The starting design is a nanobody modelled against a bacterial ParE-like toxin domain. All structures and binding changes here are computed, not measured.

Target: MTSDTTREFRRRLAALSPDVRAYARRAYARWMRDPWHPSLQFKTIHQTLPIYSVRIGLHWRAIGVKRDDMIVWFWIGSHKHYDQKVEQLRRTQ

Starting nanobody: EVQLQESGGGLVQAGGSLRLSCAASGRTLSSFTVGWFRQAPGKEREFVAEIIWLVGYTYYADSVKGRFTISRDNAKNTVYLQMNSLKPEDTAVYYCAARYTSGTEYRYWGQGTQVTVSS

Co-folded model of the target and the binder:
Amino acid sequence: MTSDTTREFRRRLAALSPDVRAYARRAYARWMRDPWHPSLQFKTIHQTLPIYSVRIGLHWRAIGVKRDDMIVWFWIGSHKHYDQKVEQLRRTQ
Amino acid sequence: EVQLQESGGGLVQAGGSLRLSCAASGRTLSSFTVGWFRQAPGKEREFVAEIIWLVGYTYYADSVKGRFTISRDNAKNTVYLQMNSLKPEDTAVYYCAARYTSGTEYRYWGQGTQVTVSS
């Protein structure tokens, strides 16, 4: 499974602290070796759309959409913002 | 059901530009990837570009990369193909198509619009 990022994802990531960017790098490295590693909590978050989330350290999440065998990461944020984003995405049909 | 209608084809000189439109109706495109394909006489239909509607992520065939730009307008439920630096080799019928992003097969097709690039 491969991945890419959107411009918005890269903008959001660049705005986060160096510590969070380091957490994201470590999560990405682990995801590349084993996307289904339990610590990543890589899972679908929508009933019909191929949208996934992954854990970034203790307090952050990233969200991507699956196209074929590739995840396109389009969002990253804190747990508080994540809950709001997931709710917004689940209302999309 | 999603229905697709292409427009904007025509005759243009080599080096010129043309913008194709693909208006979608029937339902929202949130679960779809929308693409452009083309077919020249006597040749197989080939992929040109696609966009994942939800996030605006784009992908291009090597033959058009850098010259063509696919985009979308949420409010108009419309996908565009901006074609720059056109070559006679770009002459074809261009088709708009849609597939579920969770799937691999393009299931919905427009009727096509002719693009002719003269030298």

Numbering runs sequentially along each chain. The binder's CDR2 lies across the target's strands: Glu50 forms a salt bridge with target Arg67, Tyr57 hydrogen-bonds to target Asp4, and Ile52, Leu54 and Val55 add nonpolar contacts. In CDR3, Arg99 pairs with target Asp68, while Thr101 and Ser102 rest on target Pro50. Each round swaps binder residues in the baseline, the best design so far.

## Round 1

Leu54 rests on target Ile51, and Ser102 on target Pro50. Would L54E+S102A be expected to raise or lower binding?

Result: Lower it sharply, most likely. No reliable pose emerges. A charge beside nonpolar Ile51 may be costly, though either swap could be responsible.

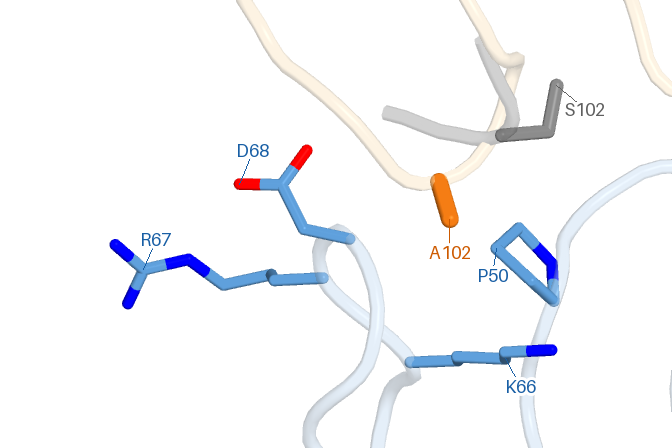
S102A near target Pro50 and Asp68, with the old side chain gray, the new one orange and target residues blue. These views use one predicted model apiece and draw its polar contacts as dashes; a bond that most other predictions lack is treated as absent in the text.

## Round 2

Tyr57 bonds to target Asp4 and covers target Met70 and Val72, while Tyr59 grazes target Arg67. What's the verdict on Y57T+Y59H?

Result: Unfavorable, with much weaker predicted binding and no dependable pose. Threonine is probably too short to replace the tyrosine.

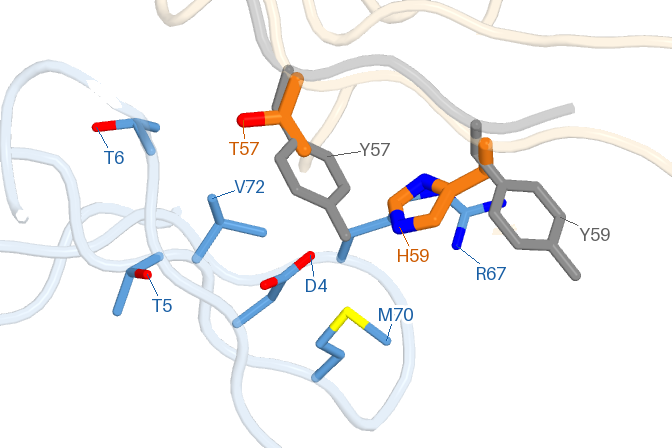
Y57T+Y59H near target Asp4, Arg67, Met70 and Val72.

## Round 3

Ile52 lies against target Val65 and Arg67, and CDR3's Thr104 brushes target Asp68. How does I52W+T104N affect affinity?

Result: Predicted affinity falls steeply. The model cannot place the binder confidently, perhaps because tryptophan crowds the space isoleucine fills.

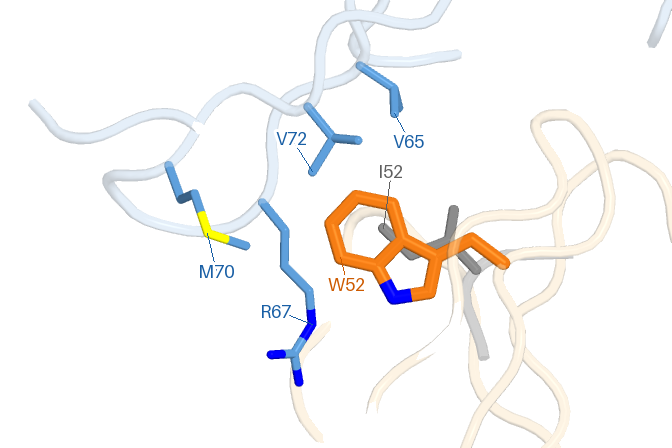
I52W near target Val65 and Arg67.

## Round 4

CDR1's Thr28 just reaches target Gln93, and Tyr57 bonds to target Asp4. Is binding lost with T28I+Y57F?

Result: Yes, predicted binding declines greatly, and the pose is uncertain. Phenylalanine lacks the hydrogen-bonding hydroxyl, a plausible cause.

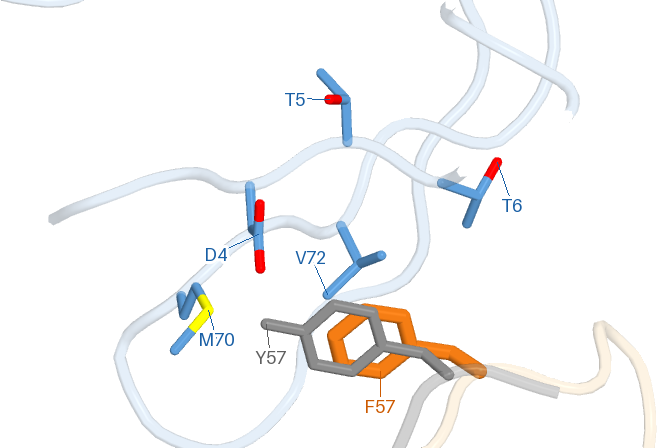
Y57F near target Asp4, Met70 and Val72.

## Round 5

Glu50 pairs with target Arg67, and Val55 sits on target Val65 and Phe74. Would E50W+V55W bind less well than the baseline?

Result: Yes, far less well in the model, which finds no convincing pose. Losing the salt bridge and adding bulk could both hurt.

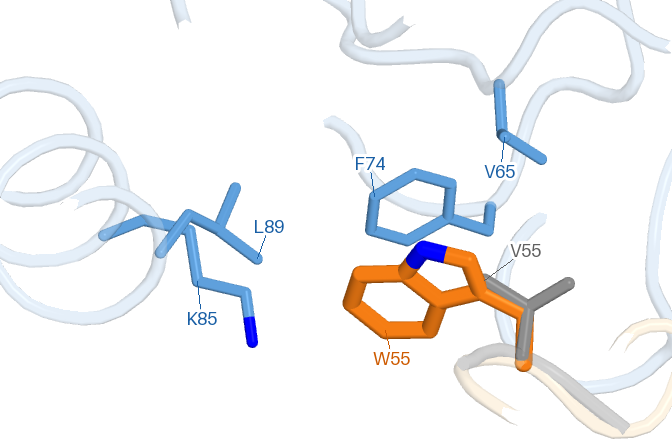
V55W near target Val65 and Phe74, laid onto the earlier design's pose.

## Round 6

Leu54 meets target Ile51, and Thr101 meets target Pro50. Should L54N+T101V raise or lower binding?

Result: Lower it greatly, the model suggests, with no settled pose. Valine keeps threonine's shape, so the polar replacement for leucine seems the likelier cause.

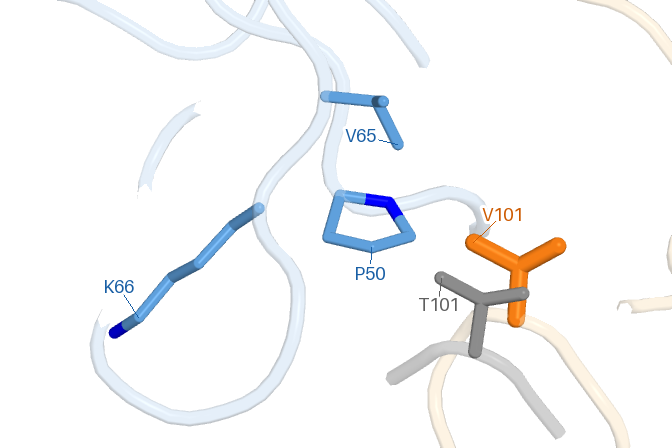
T101V near target Pro50 and Val65.

## Round 7

CDR1's Ser31 skims target Leu49, and Thr101 rests on target Pro50. What's the verdict on S31A+T101I?

Result: Favorable, with stronger predicted binding, and this becomes the baseline. Ile101 keeps Pro50 and reaches target Val65, while Ala31 lightly touches target Leu49 and Gln93. Extra nonpolar contact may help, though neither swap is tested alone.

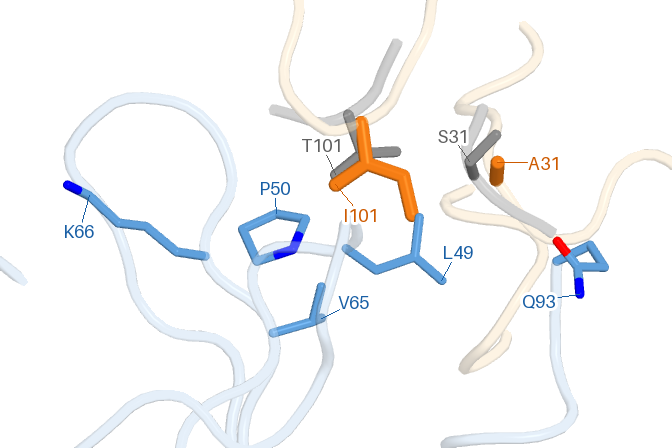
S31A+T101I near target Leu49, Pro50, Val65 and Gln93.

## Round 8

Val55 contacts target Thr6, Val65 and Phe74, and Ser102 contacts target Pro50. How does V55I+S102F affect affinity?

Result: Computed affinity decreases. Ile55 trades Thr6 for target Val72, and Phe102 only grazes target Thr48 and Pro50. The ring may fit less snugly than serine.

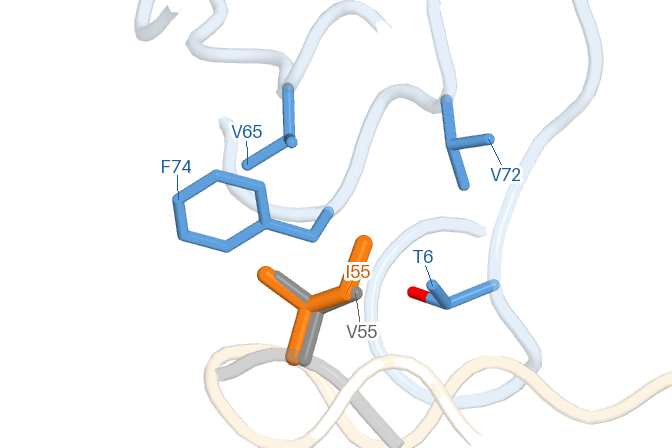
V55I near target Thr6, Val65, Val72 and Phe74.

## Round 9

Tyr57 spans target Asp4, Thr6, Met70 and Val72, and Ser102 lies on target Pro50. Is binding lost with Y57G+S102K?

Result: Yes, modelled binding declines. Gly57 retains only a faint touch on Thr6. However, binder Tyr59 takes over the Asp4 hydrogen bond and leans on target Arg67, while Lys102 keeps Pro50 and bonds to target Thr48's backbone. These contacts may cushion the loss.

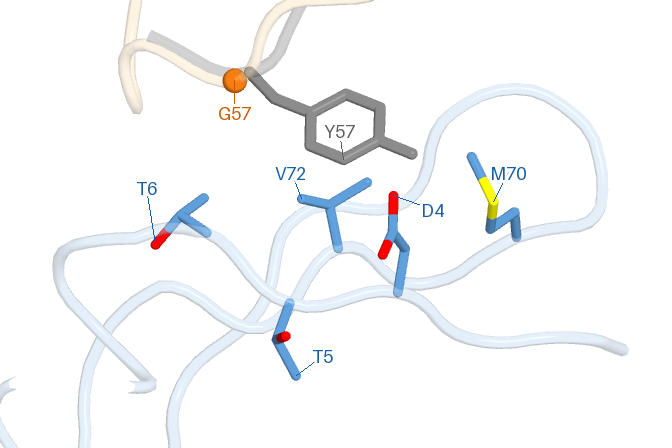
Y57G near target Asp4, Thr6, Met70 and Val72.

## Round 10

Ala31 brushes target Leu49 and Gln93, and CDR2's Gly56 has no lasting contact. Would A31T+G56D bind less well?

Result: No, it is predicted to bind better and becomes the baseline. Thr31 settles against Leu49, which may help, while Asp56 makes no stable contact. Packing loosens between Leu54 and target Ile51, and between Ile101 and target Val65, so contacts explain the gain only partly.

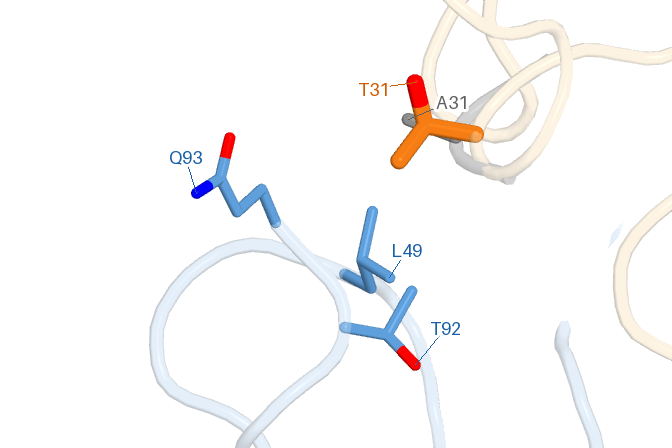
A31T near target Leu49, Thr92 and Gln93.

## Round 11

CDR1's Thr33 grazes target Arg67, and CDR3's Glu105 has no regular partner. Should T33I+E105T raise or lower binding?

Result: Raise it, most likely, and both swaps join the baseline. Ile33 now presses against Arg67, whose long carbon stem could suit a nonpolar neighbor. Thr105 has no regular partner either, although removing a charge might matter.

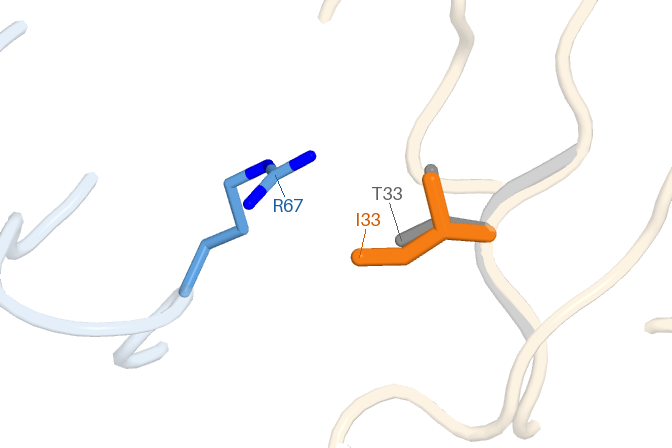
T33I beside target Arg67.

## Round 12

Arg99 pairs with target Asp68 despite lying near the positive target Arg67, and Thr104 skims Asp68. What's the verdict on R99K+T104A?

Result: Unfavorable, with weaker predicted binding. Lys99 loses the salt bridge but stays near Arg67, and Ala104 loses contact. Lysine seems to keep the repulsion without the attraction.

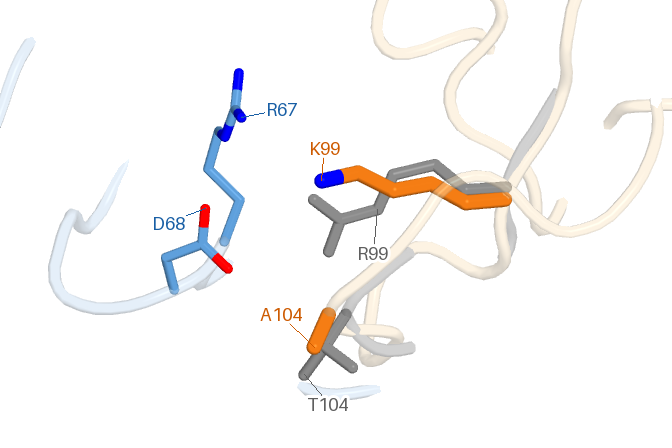
R99K+T104A near target Arg67 and Asp68.

## Round 13

Ile101 and Ser102 both rest on target Pro50. How does I101L+S102F affect affinity?

Result: Predicted affinity drops sharply, with no trustworthy pose. Phe102 appears in a second losing pair, hinting at a poor fit, though leucine's different branching may contribute.

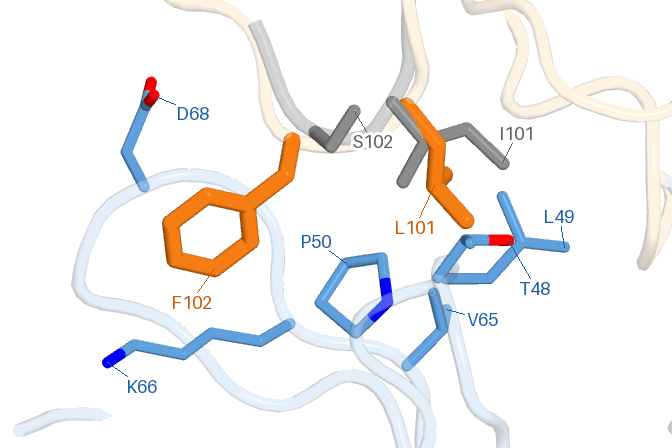
I101L+S102F near target Thr48, Pro50 and Val65, laid onto the earlier design's pose.

## Round 14

CDR1's Ser30 just touches target Thr92, and Thr31 sits on target Leu49. Is binding lost with S30L+T31W?

Result: Yes, computed binding declines. Leu30 lies against Thr92, and Trp31 covers target Leu49, Thr92 and Gln93. The contacts grow, so they do not explain the loss.

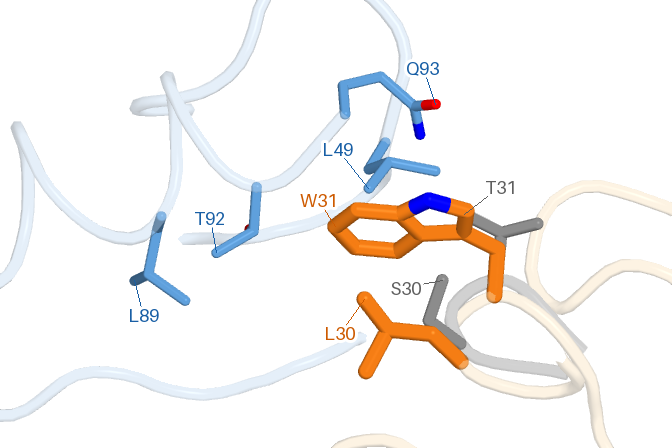
S30L+T31W near target Leu49, Thr92 and Gln93.

## Round 15

CDR1's Arg27 brushes target Gln93, and Arg99 pairs with target Asp68. Would R27I+R99I bind less well?

Result: Yes, less well by prediction. Neither isoleucine holds a contact. Binder Thr31, Tyr100 and Ile101 gain packing on target Gln93, Leu49 and Val65 respectively, apparently too little to offset the missing salt bridge.

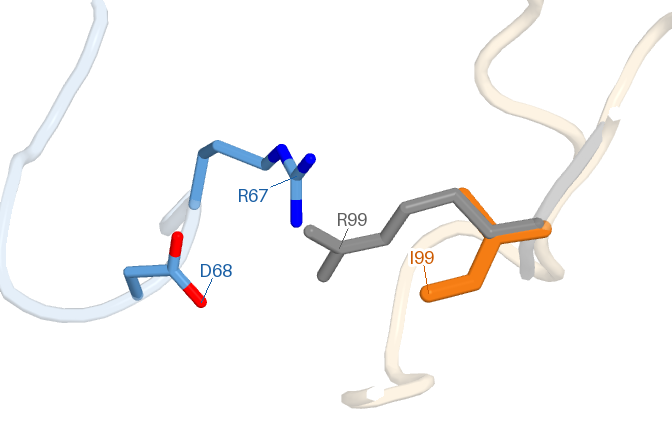
R99I near target Arg67 and Asp68.

## Round 16

Leu54 now only grazes target Ile51 and Thr92, while Tyr57 bonds to target Asp4 and covers target Thr5, Thr6, Met70 and Val72. Should L54A+Y57F raise or lower binding?

Result: Lower it substantially, the model predicts. Ala54 loses contact, although Ile101 regains target Val65. Phe57 keeps most of the packing but loses Met70 and the hydrogen bond, again suggesting that the hydroxyl matters.

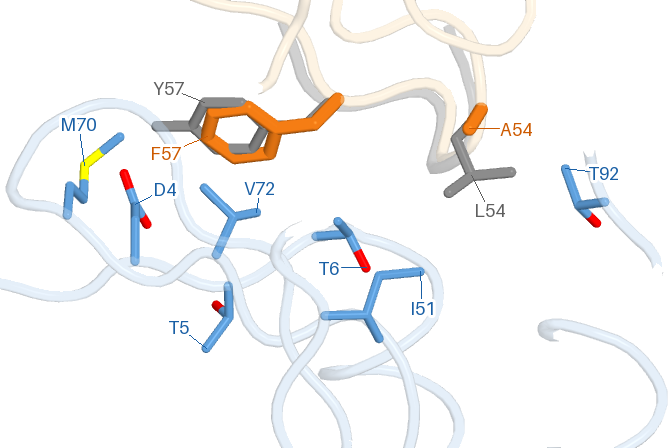
L54A+Y57F near target Asp4, Ile51, Met70 and Val72.

## Round 17

Tyr57 holds target Asp4 and the surrounding strand surface, and CDR3's Gly103 skims target Asp68. What's the verdict on Y57R+G103L?

Result: Unfavorable, with far weaker predicted binding and no clear pose. Arginine could pair with Asp4 but may replace the ring poorly, and leucine may strain CDR3.

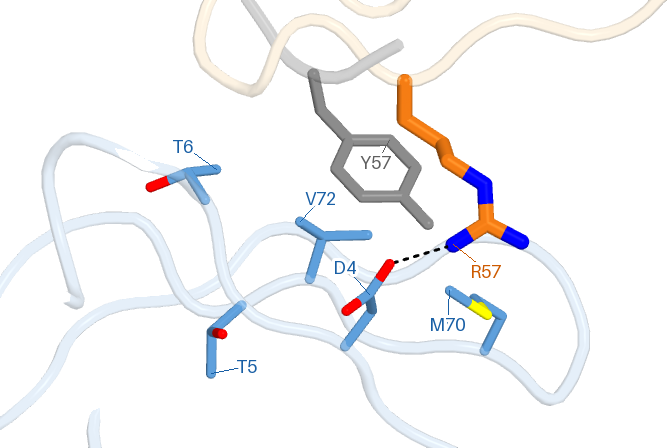
Y57R near target Asp4, Met70 and Val72.

## Round 18

Val55 sits on target Thr6, Val65 and Phe74, near Tyr57's bond to target Asp4. How does V55Y+Y57L affect affinity?

Result: Modelled affinity falls heavily, and the pose is unresolved. Tyrosine may overfill valine's place, and leucine's side chain cannot hydrogen-bond.

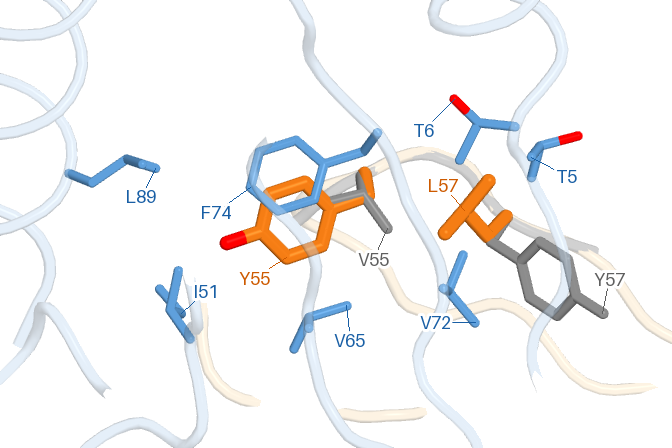
V55Y+Y57L near target Thr6, Val65, Val72 and Phe74, laid onto the earlier design's pose.

## What the predictions favor

The best design is that of round 11, carrying S31T+T33I+G56D+T101I+E105T. It has a confidently modelled interface and is predicted to bind far better than the start.

Final nanobody: EVQLQESGGGLVQAGGSLRLSCAASGRTLSTFIVGWFRQAPGKEREFVAEIIWLVDYTYYADSVKGRFTISRDNAKNTVYLQMNSLKPEDTAVYYCAARYISGTTYRYWGQGTQVTVSS

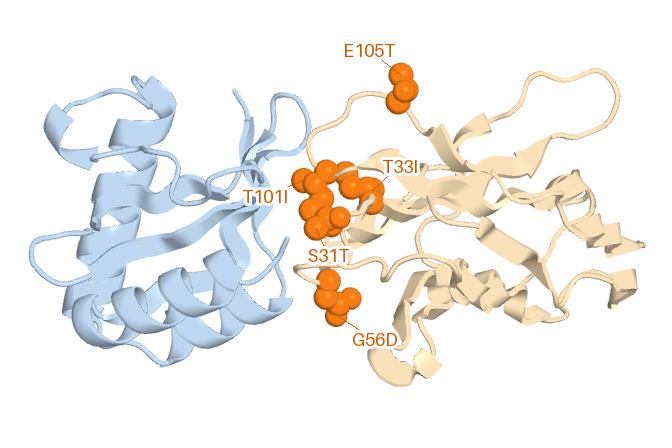
The final complex, with the target pale blue, the binder pale orange and side chains changed from the start as orange spheres.

Because swaps come in pairs, each preference is an inference. On the target's strands, the predictions favor binder Tyr57, with its ring on target Met70 and Val72 and its hydroxyl at target Asp4. They also favor compact Val55 on target Val65 and Phe74, and Leu54 nearby. Target Arg67 suits an acidic partner, binder Glu50, flanked by nonpolar Ile33 and Ile52.

In the target's loops, Asp68 favors binder Arg99, Pro50 suits binder Ile101 beside a small Ser102, and Leu49 suits a modest side chain such as binder Thr31.

The predictions argue against replacing Tyr57, breaking either salt bridge, making position 54 polar or tiny, and placing large aromatics at binder positions 31, 52, 55 or 102.